The target is a DUF2267 domain-containing protein from Archangiaceae.

Target sequence: MSLKISREQMQAMVQNSEAMFLTALERLVRSEHAAVVADLPAELLQEMLRQACAAAKRYGMADPPDIAGFVMLMFEFGPQFHEHPAIHAVLTETSLPAHQRLQAVARNTAEPVWRAVEATLHKQRWFEGD

Starting nanobody, numbered sequentially rather than by an antibody scheme: DVQLVESGGGLVQPGGSLRLSCAASESISNINSLAWYRQGPGEQRELVAVIIFGDLIRYADSVKGRFTISRDNAKNMVYLLMSNLRPEDTAVYYCNRRRSGPWGQGTQVTVSS

The two are predicted to dock like this:
């Protein structure tokens, strides 16, 4: 039975510890993106998730649901999706709350940008220097 | 394990509206990603709309501003509200929880000029 976690449960877990939050993210990712992570050792996936959370925090995301949302977009669209200049510009628009920036990326990014991101998916890396 | 069945398609004039429905056999409240795809005659299946992690929504450029994806967890339903329909929207529409996976029969939408 796979663990399913709501946005509210995610919030409560972070209040208890960072380790609990990363464990919740790992379970969510293994449930929803099994093909991407099927054979990854737990230690490697945990480090991937720590790096993904750090990336979200560099964009000023602090609330657990926003960090989780960013991480889910990395699994949906690629670990470096945020590096495309058009997406990066939206994510750095600090006049908007983090959740609204994530919604704008999903909603307003043009199809040619998504095609460019998808065309590089096989080259994208979860870690710098990998 | 979750079976998704599409319905609500039909014949409609250009500029018209339809609401497609996707009924799930089990609860969808814990399903993170739900999407609509379509396949026109002789074309590859393409993403129309996806809702990720509750409310992060991506639309294909060709449907932005005209289509709305939504979900009703209490009713175990996913919807696609289509407005200002064009002949180019003619396709079989599919609902799916995965980007690739078992596909249902779909529901035919025909926009006749």

All structures and effects on binding here come from computer predictions, not measurements.

The first mutant combines S33N, D55L and Y59S. The binder's Ser33, in CDR1, only grazes target Glu32 and Glu76. In CDR2, Asp55 hydrogen-bonds to target His99 and Gln103, and Tyr59 rests against target Arg107. Predicted affinity is far lower, and the mutant cannot be placed reliably on the target. Leucine cannot make aspartate's side-chain hydrogen bonds, which may matter, though any of the changes could be responsible.

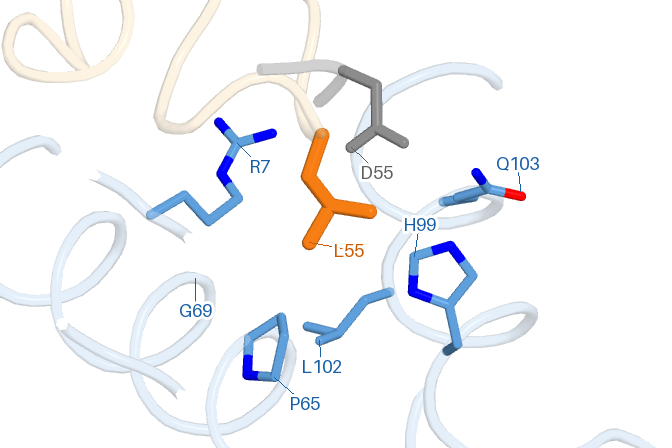
D55L near target His99 and Gln103, with the old side chain in gray, the new one in orange and target residues in blue. These views use one predicted model apiece and draw its polar contacts as dashes; the text follows the consensus of the predictions, so the two can differ.

Next come F53L, R58P and Y59F, all in CDR2. The binder's Phe53 lies against target Arg7, Leu28, Pro65, Ala68, Gly69 and Met72. Arg58 leans on target Phe77 and Trp114 and forms salt bridges with Glu111 and Glu118, while Tyr59 touches target Arg107. This mutant ranks far lower, with no dependable pose. Leucine probably covers less of the ring's broad patch, and proline both removes a charge and constrains the backbone.

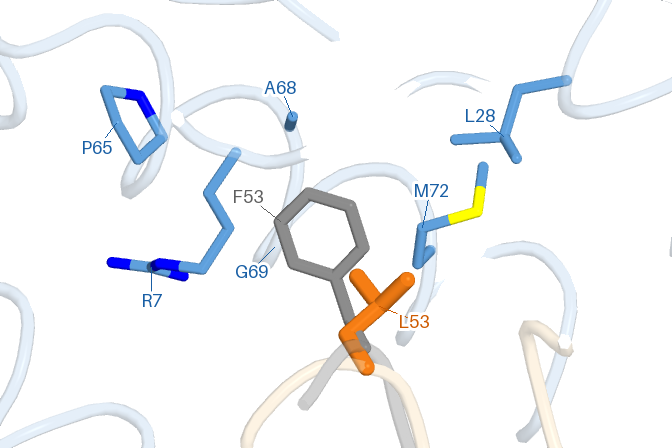
F53L laid onto the incumbent's pose, among target Leu28, Pro65, Ala68, Gly69 and Met72.

N30L, I31V and N32Q rework CDR1. The binder's Asn30 touches target Lys4, Ile31 brushes target Glu32, and Asn32 sits against that glutamate with a backbone hydrogen bond. Together, the changes are predicted to improve binding, and the mutant becomes the incumbent.

Leu30 has no consistent partner, Val31 meets target Leu28, and Gln32 stays against target Glu32. The binder's Ser33 gains a hydrogen bond to that glutamate, while Arg97 loses its salt bridge to it and Phe53 loses touch with target Arg7. The loop may simply sit better on this helix, but no single change can take the credit.

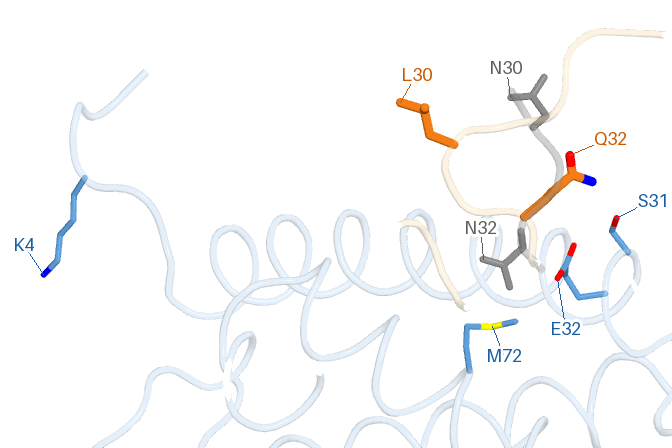
N32Q and N30L with target Lys4, Ser31, Glu32 and Met72.

On this new background come D55N, L56N and R58M. The binder's Asp55 bonds to target His99 and Gln103, and Leu56 nestles among target Gly69, Leu73, Leu102 and Gln103. Arg58 lies on target Phe77 and Trp114 and pairs with Glu118. Predicted affinity falls sharply, and the binding position becomes uncertain. Asparagine at 56 would put a polar amide on a largely greasy surface, and methionine at 58 cannot form a salt bridge.

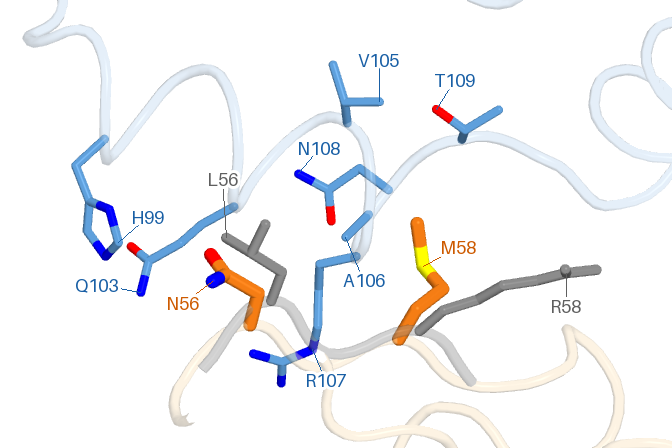
L56N and R58M laid onto the incumbent's pose, near target Gln103, Ala106 and Arg107.

The following mutant carries S33R, I57T and Y59N. The binder's Ser33 hydrogen-bonds to target Glu32. Ile57 makes a backbone-to-backbone hydrogen bond with target Arg107, which Tyr59 also touches. It ranks higher and takes over as the incumbent.

Arg33 keeps a backbone hydrogen bond to target Glu32, lies against it, and adds a salt bridge to target Glu76. Thr57 hydrogen-bonds to target Arg107, while Asn59 makes no lasting contact. The binder's Gln32 gains a backbone bond to target Glu32 and replaces Val31 against target Leu28, and Ile52 reaches target Met72. A long, positive side chain between acidic residues is a plausible source of the gain, though it is not tested alone.

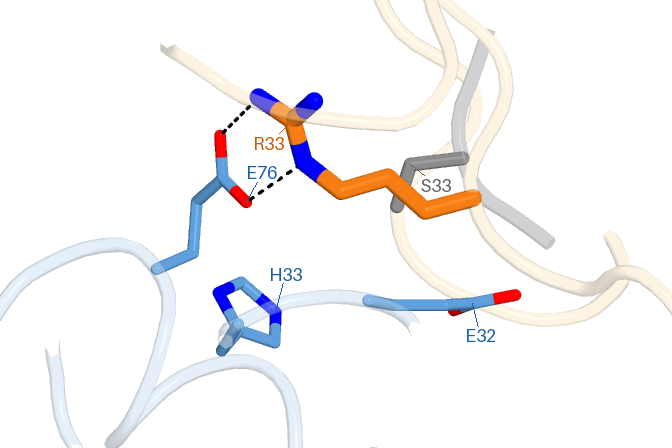
S33R with target Glu32, His33 and Glu76.

D55Y, R97Y and R98Y bring in three tyrosines. The binder's Asp55 now hydrogen-bonds to target Gln103 and Arg107, and in CDR3, Arg97 and Arg98 both bond to target Ser31. The trio is predicted to impair binding severely, and no trustworthy pose emerges. Bulky rings may fit these polar sites poorly, and CDR3 loses positive charge near an acidic part of the target.

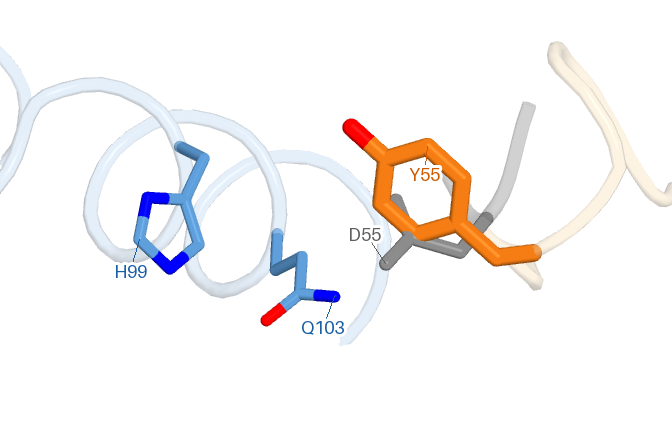
D55Y laid onto the incumbent's pose, beside target His99 and Gln103.

Another mutant joins Q32L, D55E and T57I, the last restoring the starting residue. The binder's Gln32 touches target Leu28 and has a backbone bond to target Glu32. Asp55 bonds to target Gln103 and Arg107, and Thr57 to Arg107. Predicted affinity is much lower, with the nanobody's placement in doubt. Glutamate keeps the charge but may be too long for this spot. Isoleucine at 57 was compatible with earlier incumbents, so it seems unlikely to explain everything.

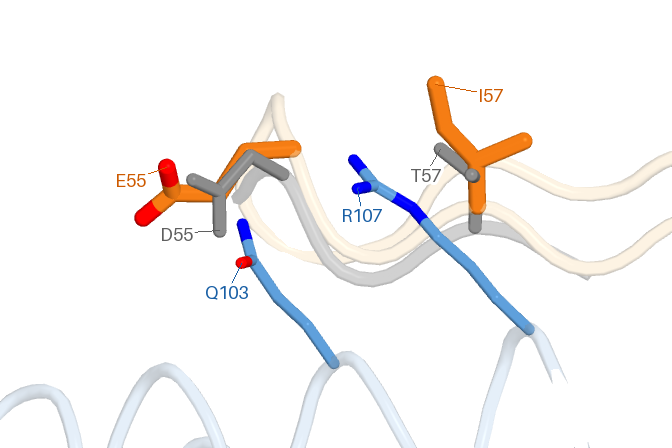
D55E and T57I laid onto the incumbent's pose, with target Gln103 and Arg107.

Q32N, another reversion, arrives with F53M and R58N. The binder's Gln32 contacts target Leu28 and Glu32, and Phe53 covers the patch around target Ala68, Gly69 and Met72. Arg58 lies on target Phe77 and Trp114 and now pairs with Glu111. The result ranks well below the incumbent and has no clear docking position. Flexible methionine may be a poor substitute for a flat ring, and asparagine lacks arginine's reach and charge.

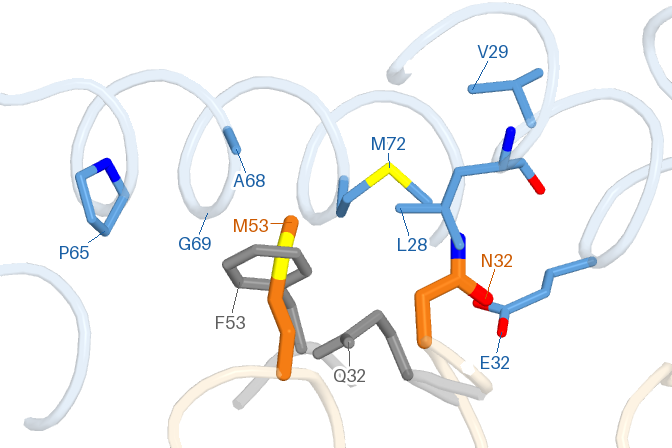
F53M and Q32N laid onto the incumbent's pose, near target Leu28, Glu32, Gly69 and Met72.

I52L, L56A and T57Q all fall in CDR2. The binder's Ile52 sits against target Met72, Leu73, Glu76 and Phe77, Leu56 against target Gly69, Leu73, Leu102 and Gln103, and Thr57 bonds to target Arg107. Predicted affinity drops steeply, and the pose is unreliable. Alanine would leave a gap in the hydrophobic contact, and leucine's different branching at 52 could disturb it further.

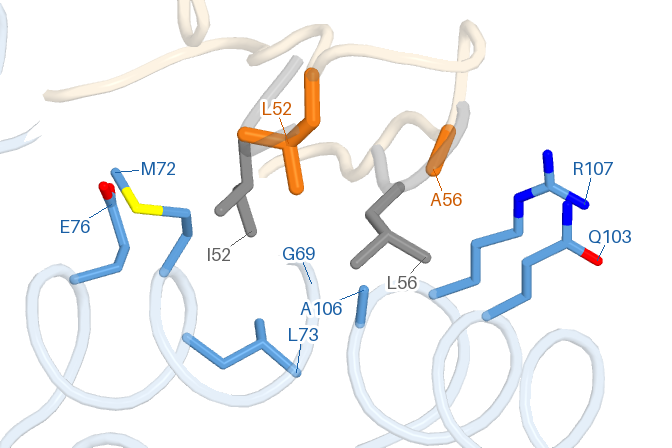
L56A and I52L laid onto the incumbent's pose, with target Gly69, Met72, Leu73 and Gln103.

Q32I, I52Y and R98H touch every CDR. The binder's Gln32 meets target Leu28 and Glu32, Ile52 lies on the helix bearing target Met72 and Phe77, and Arg98 bonds to the backbone of target Ser31. This combination ranks far lower and yields no credible complex. Tyrosine may be too large for isoleucine's space, although the accompanying changes cloud that reading.

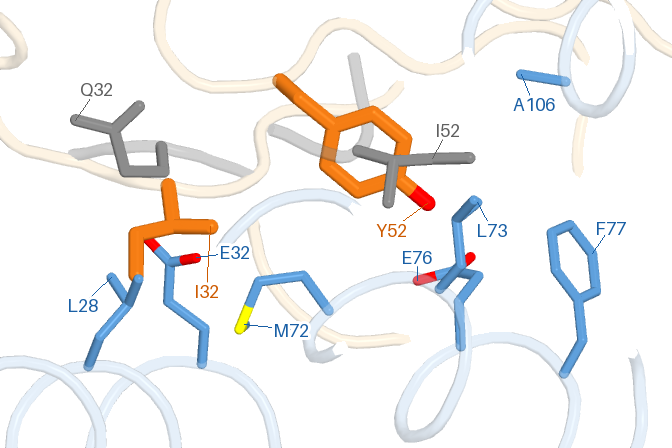
I52Y and Q32I laid onto the incumbent's pose, among target Leu28, Glu32, Met72, Leu73 and Phe77.

Then come L30R, D55G and R58A. The binder's Leu30 only skims target Leu28, Asp55 bonds to target Gln103 and Arg107, and Arg58 engages target Phe77, Trp114 and Glu111. The changes are predicted to impair binding greatly.

The nanobody adopts a different pose. Arg30 bonds to the backbone of target Arg115, touches Ala119 and forms a salt bridge with Glu118. Gly55 has no stable partner, and Ala58 lands on target Pro41. Trimming the CDR2 side chains probably undermines the original pose, and the new salt bridge does not appear to compensate.

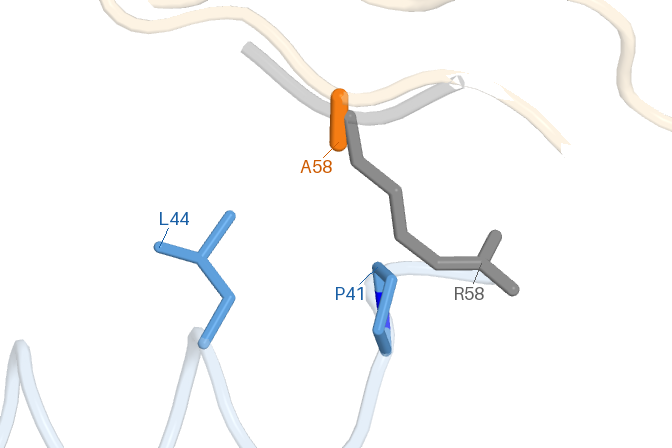
R58A near target Pro41 and Leu44, with the incumbent laid onto the mutant's pose.

The next set is R33K, F53Y and R98G. The binder's Arg33 engages target Glu32 and Glu76, Phe53 spans target Leu28, Pro65, Ala68, Gly69 and Met72, and Arg98 bonds to target Ser31. Predicted affinity is far below the incumbent's.

Lys33 preserves the backbone bond and the salt bridge, but the pose shifts. Tyr53 keeps target Gly69 and otherwise moves to target Leu102 and Gln103, while Gly98 has no regular contact. The binder's Gln32 loses target Leu28, and Ile52 loses target Met72. Tyrosine's hydroxyl may not fit the nonpolar patch, though glycine could also loosen CDR3.

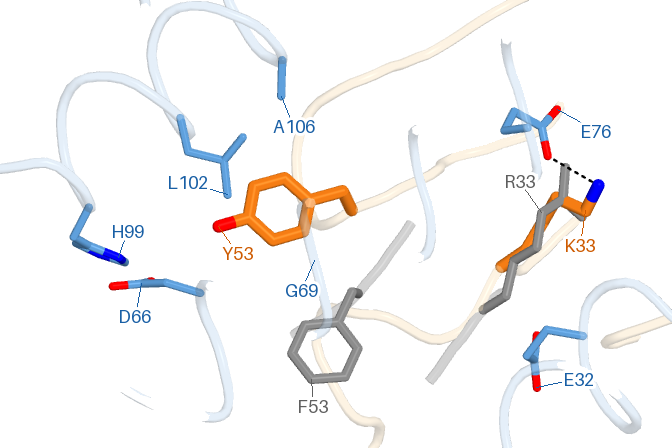
F53Y and R33K with target Glu32, Gly69, Glu76 and Leu102.

F53L returns, this time with R97I and R99H. The binder's Phe53 occupies the patch around target Gly69, Arg97 bonds to target Ser31, and Arg99 holds target Glu76 through a salt bridge and a hydrogen bond to its backbone. The mutant ranks much lower, without a convincing placement. Besides losing the ring, it swaps Arg99 for a shorter, mostly neutral histidine that is unlikely to maintain the salt bridge.

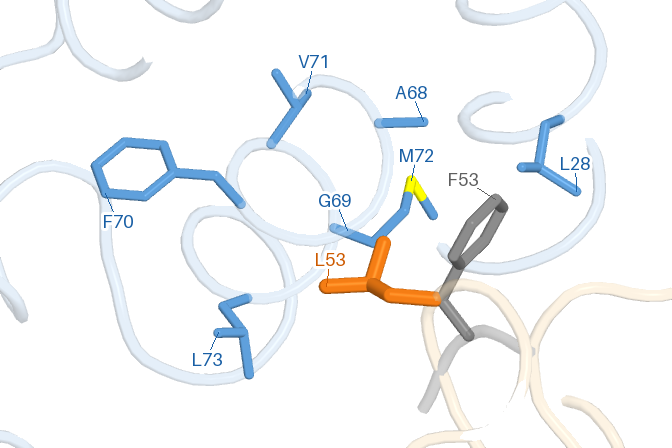
F53L laid onto the incumbent's pose, beside target Leu28, Ala68, Gly69 and Met72.

In the mutant with R33Y, V50A and R98M, the binder's Arg33 starts out engaging target Glu32 and Glu76. Val50, in CDR2, is just within reach of that Glu76, and Arg98 bonds to the backbone of target Ser31. Predicted affinity plunges, and the pose is left unresolved. Removing two positive charges near the target's glutamates is a likely contributor.

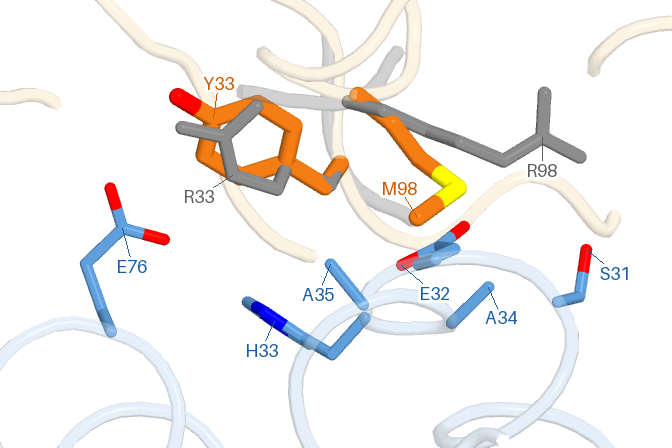
R33Y and R98M laid onto the incumbent's pose, with target Ser31, Glu32 and Glu76.

R33Y also appears alongside L56F and T57Y. The binder's Arg33 pairs with target Glu76, Leu56 fits between target Leu73 and Leu102, and Thr57 bonds to target Arg107. These changes are predicted to impair binding heavily. The nanobody docks differently, with Tyr33 on target Asp39 and Leu40, Tyr57 on target Leu44, and Phe56 without a consistent contact. The rings may be too bulky for the original site, and tyrosine cannot supply the salt bridge.

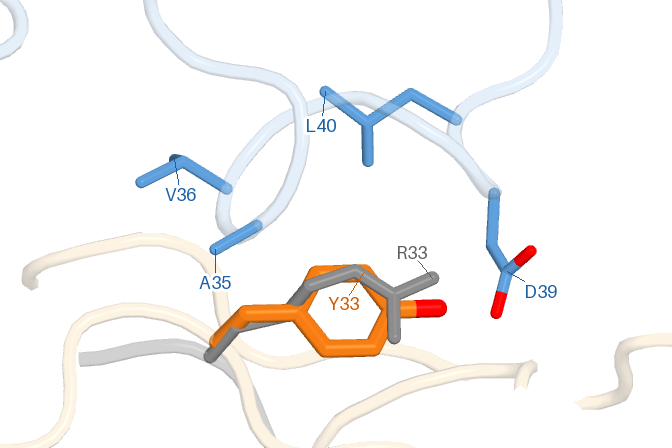
R33Y near target Asp39 and Leu40, with the incumbent laid onto the mutant's pose.

R33L, D55G and T57R replace the binder's Arg33, which engages target Glu32 and Glu76, Asp55, which bonds to target Gln103 and Arg107, and Thr57, which also bonds to that arginine. The mutant ranks far beneath the incumbent, and its position on the target is uncertain. Leucine forfeits the salt bridge, and exchanging a negative charge for a positive one near target Arg107 probably adds repulsion.

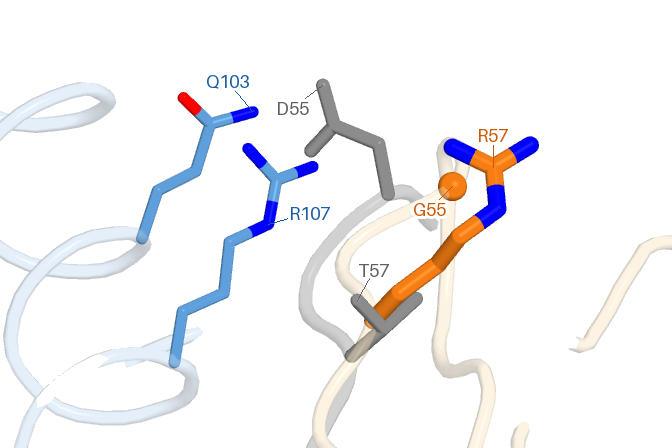
D55G and T57R laid onto the incumbent's pose, next to target Gln103 and Arg107.

The best design is therefore the incumbent carrying N30L, I31V, N32Q, S33R, I57T and Y59N. It ranks far higher than the starting nanobody, and its interface is predicted with confidence.

Final sequence: DVQLVESGGGLVQPGGSLRLSCAASESISLVQRLAWYRQGPGEQRELVAVIIFGDLTRNADSVKGRFTISRDNAKNMVYLLMSNLRPEDTAVYYCNRRRSGPWGQGTQVTVSS

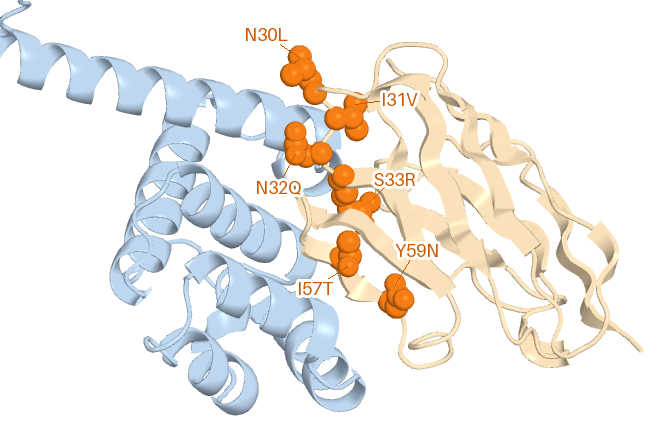
The final complex, with the target in pale blue, the binder in pale orange and side chains that differ from the start as orange spheres.

Since every mutant bundles several changes, the lessons for individual positions are inferences. The predictions favor a closely fitted hydrophobic center in CDR2: Ile52 against target Met72, Leu73 and Phe77, Phe53 over target Leu28, Pro65, Ala68 and Gly69, and Leu56 between target Leu73 and Leu102.

Around that center, they favor complementary charges and hydrogen bonds. The binder's Arg33 and Arg99 pair with target Glu76, and its Arg58 pairs with target Glu111 while lying on Phe77 and Trp114. Short polar residues, Asp55 and Thr57, suit the region of target Gln103 and Arg107. The binder's Gln32 meets target Leu28 and Glu32, and Arg97 and Arg98 bond to target Ser31. Positions 30 and 59 need no persistent contact.

The predictions argue against resizing the hydrophobic trio or making it polar, stripping positive charge from beside the target's glutamates, and replacing Asp55. Every mutant that alters binder position 52, 53, 55, 56 or 58 ranks far lower, even when the substitution looks conservative.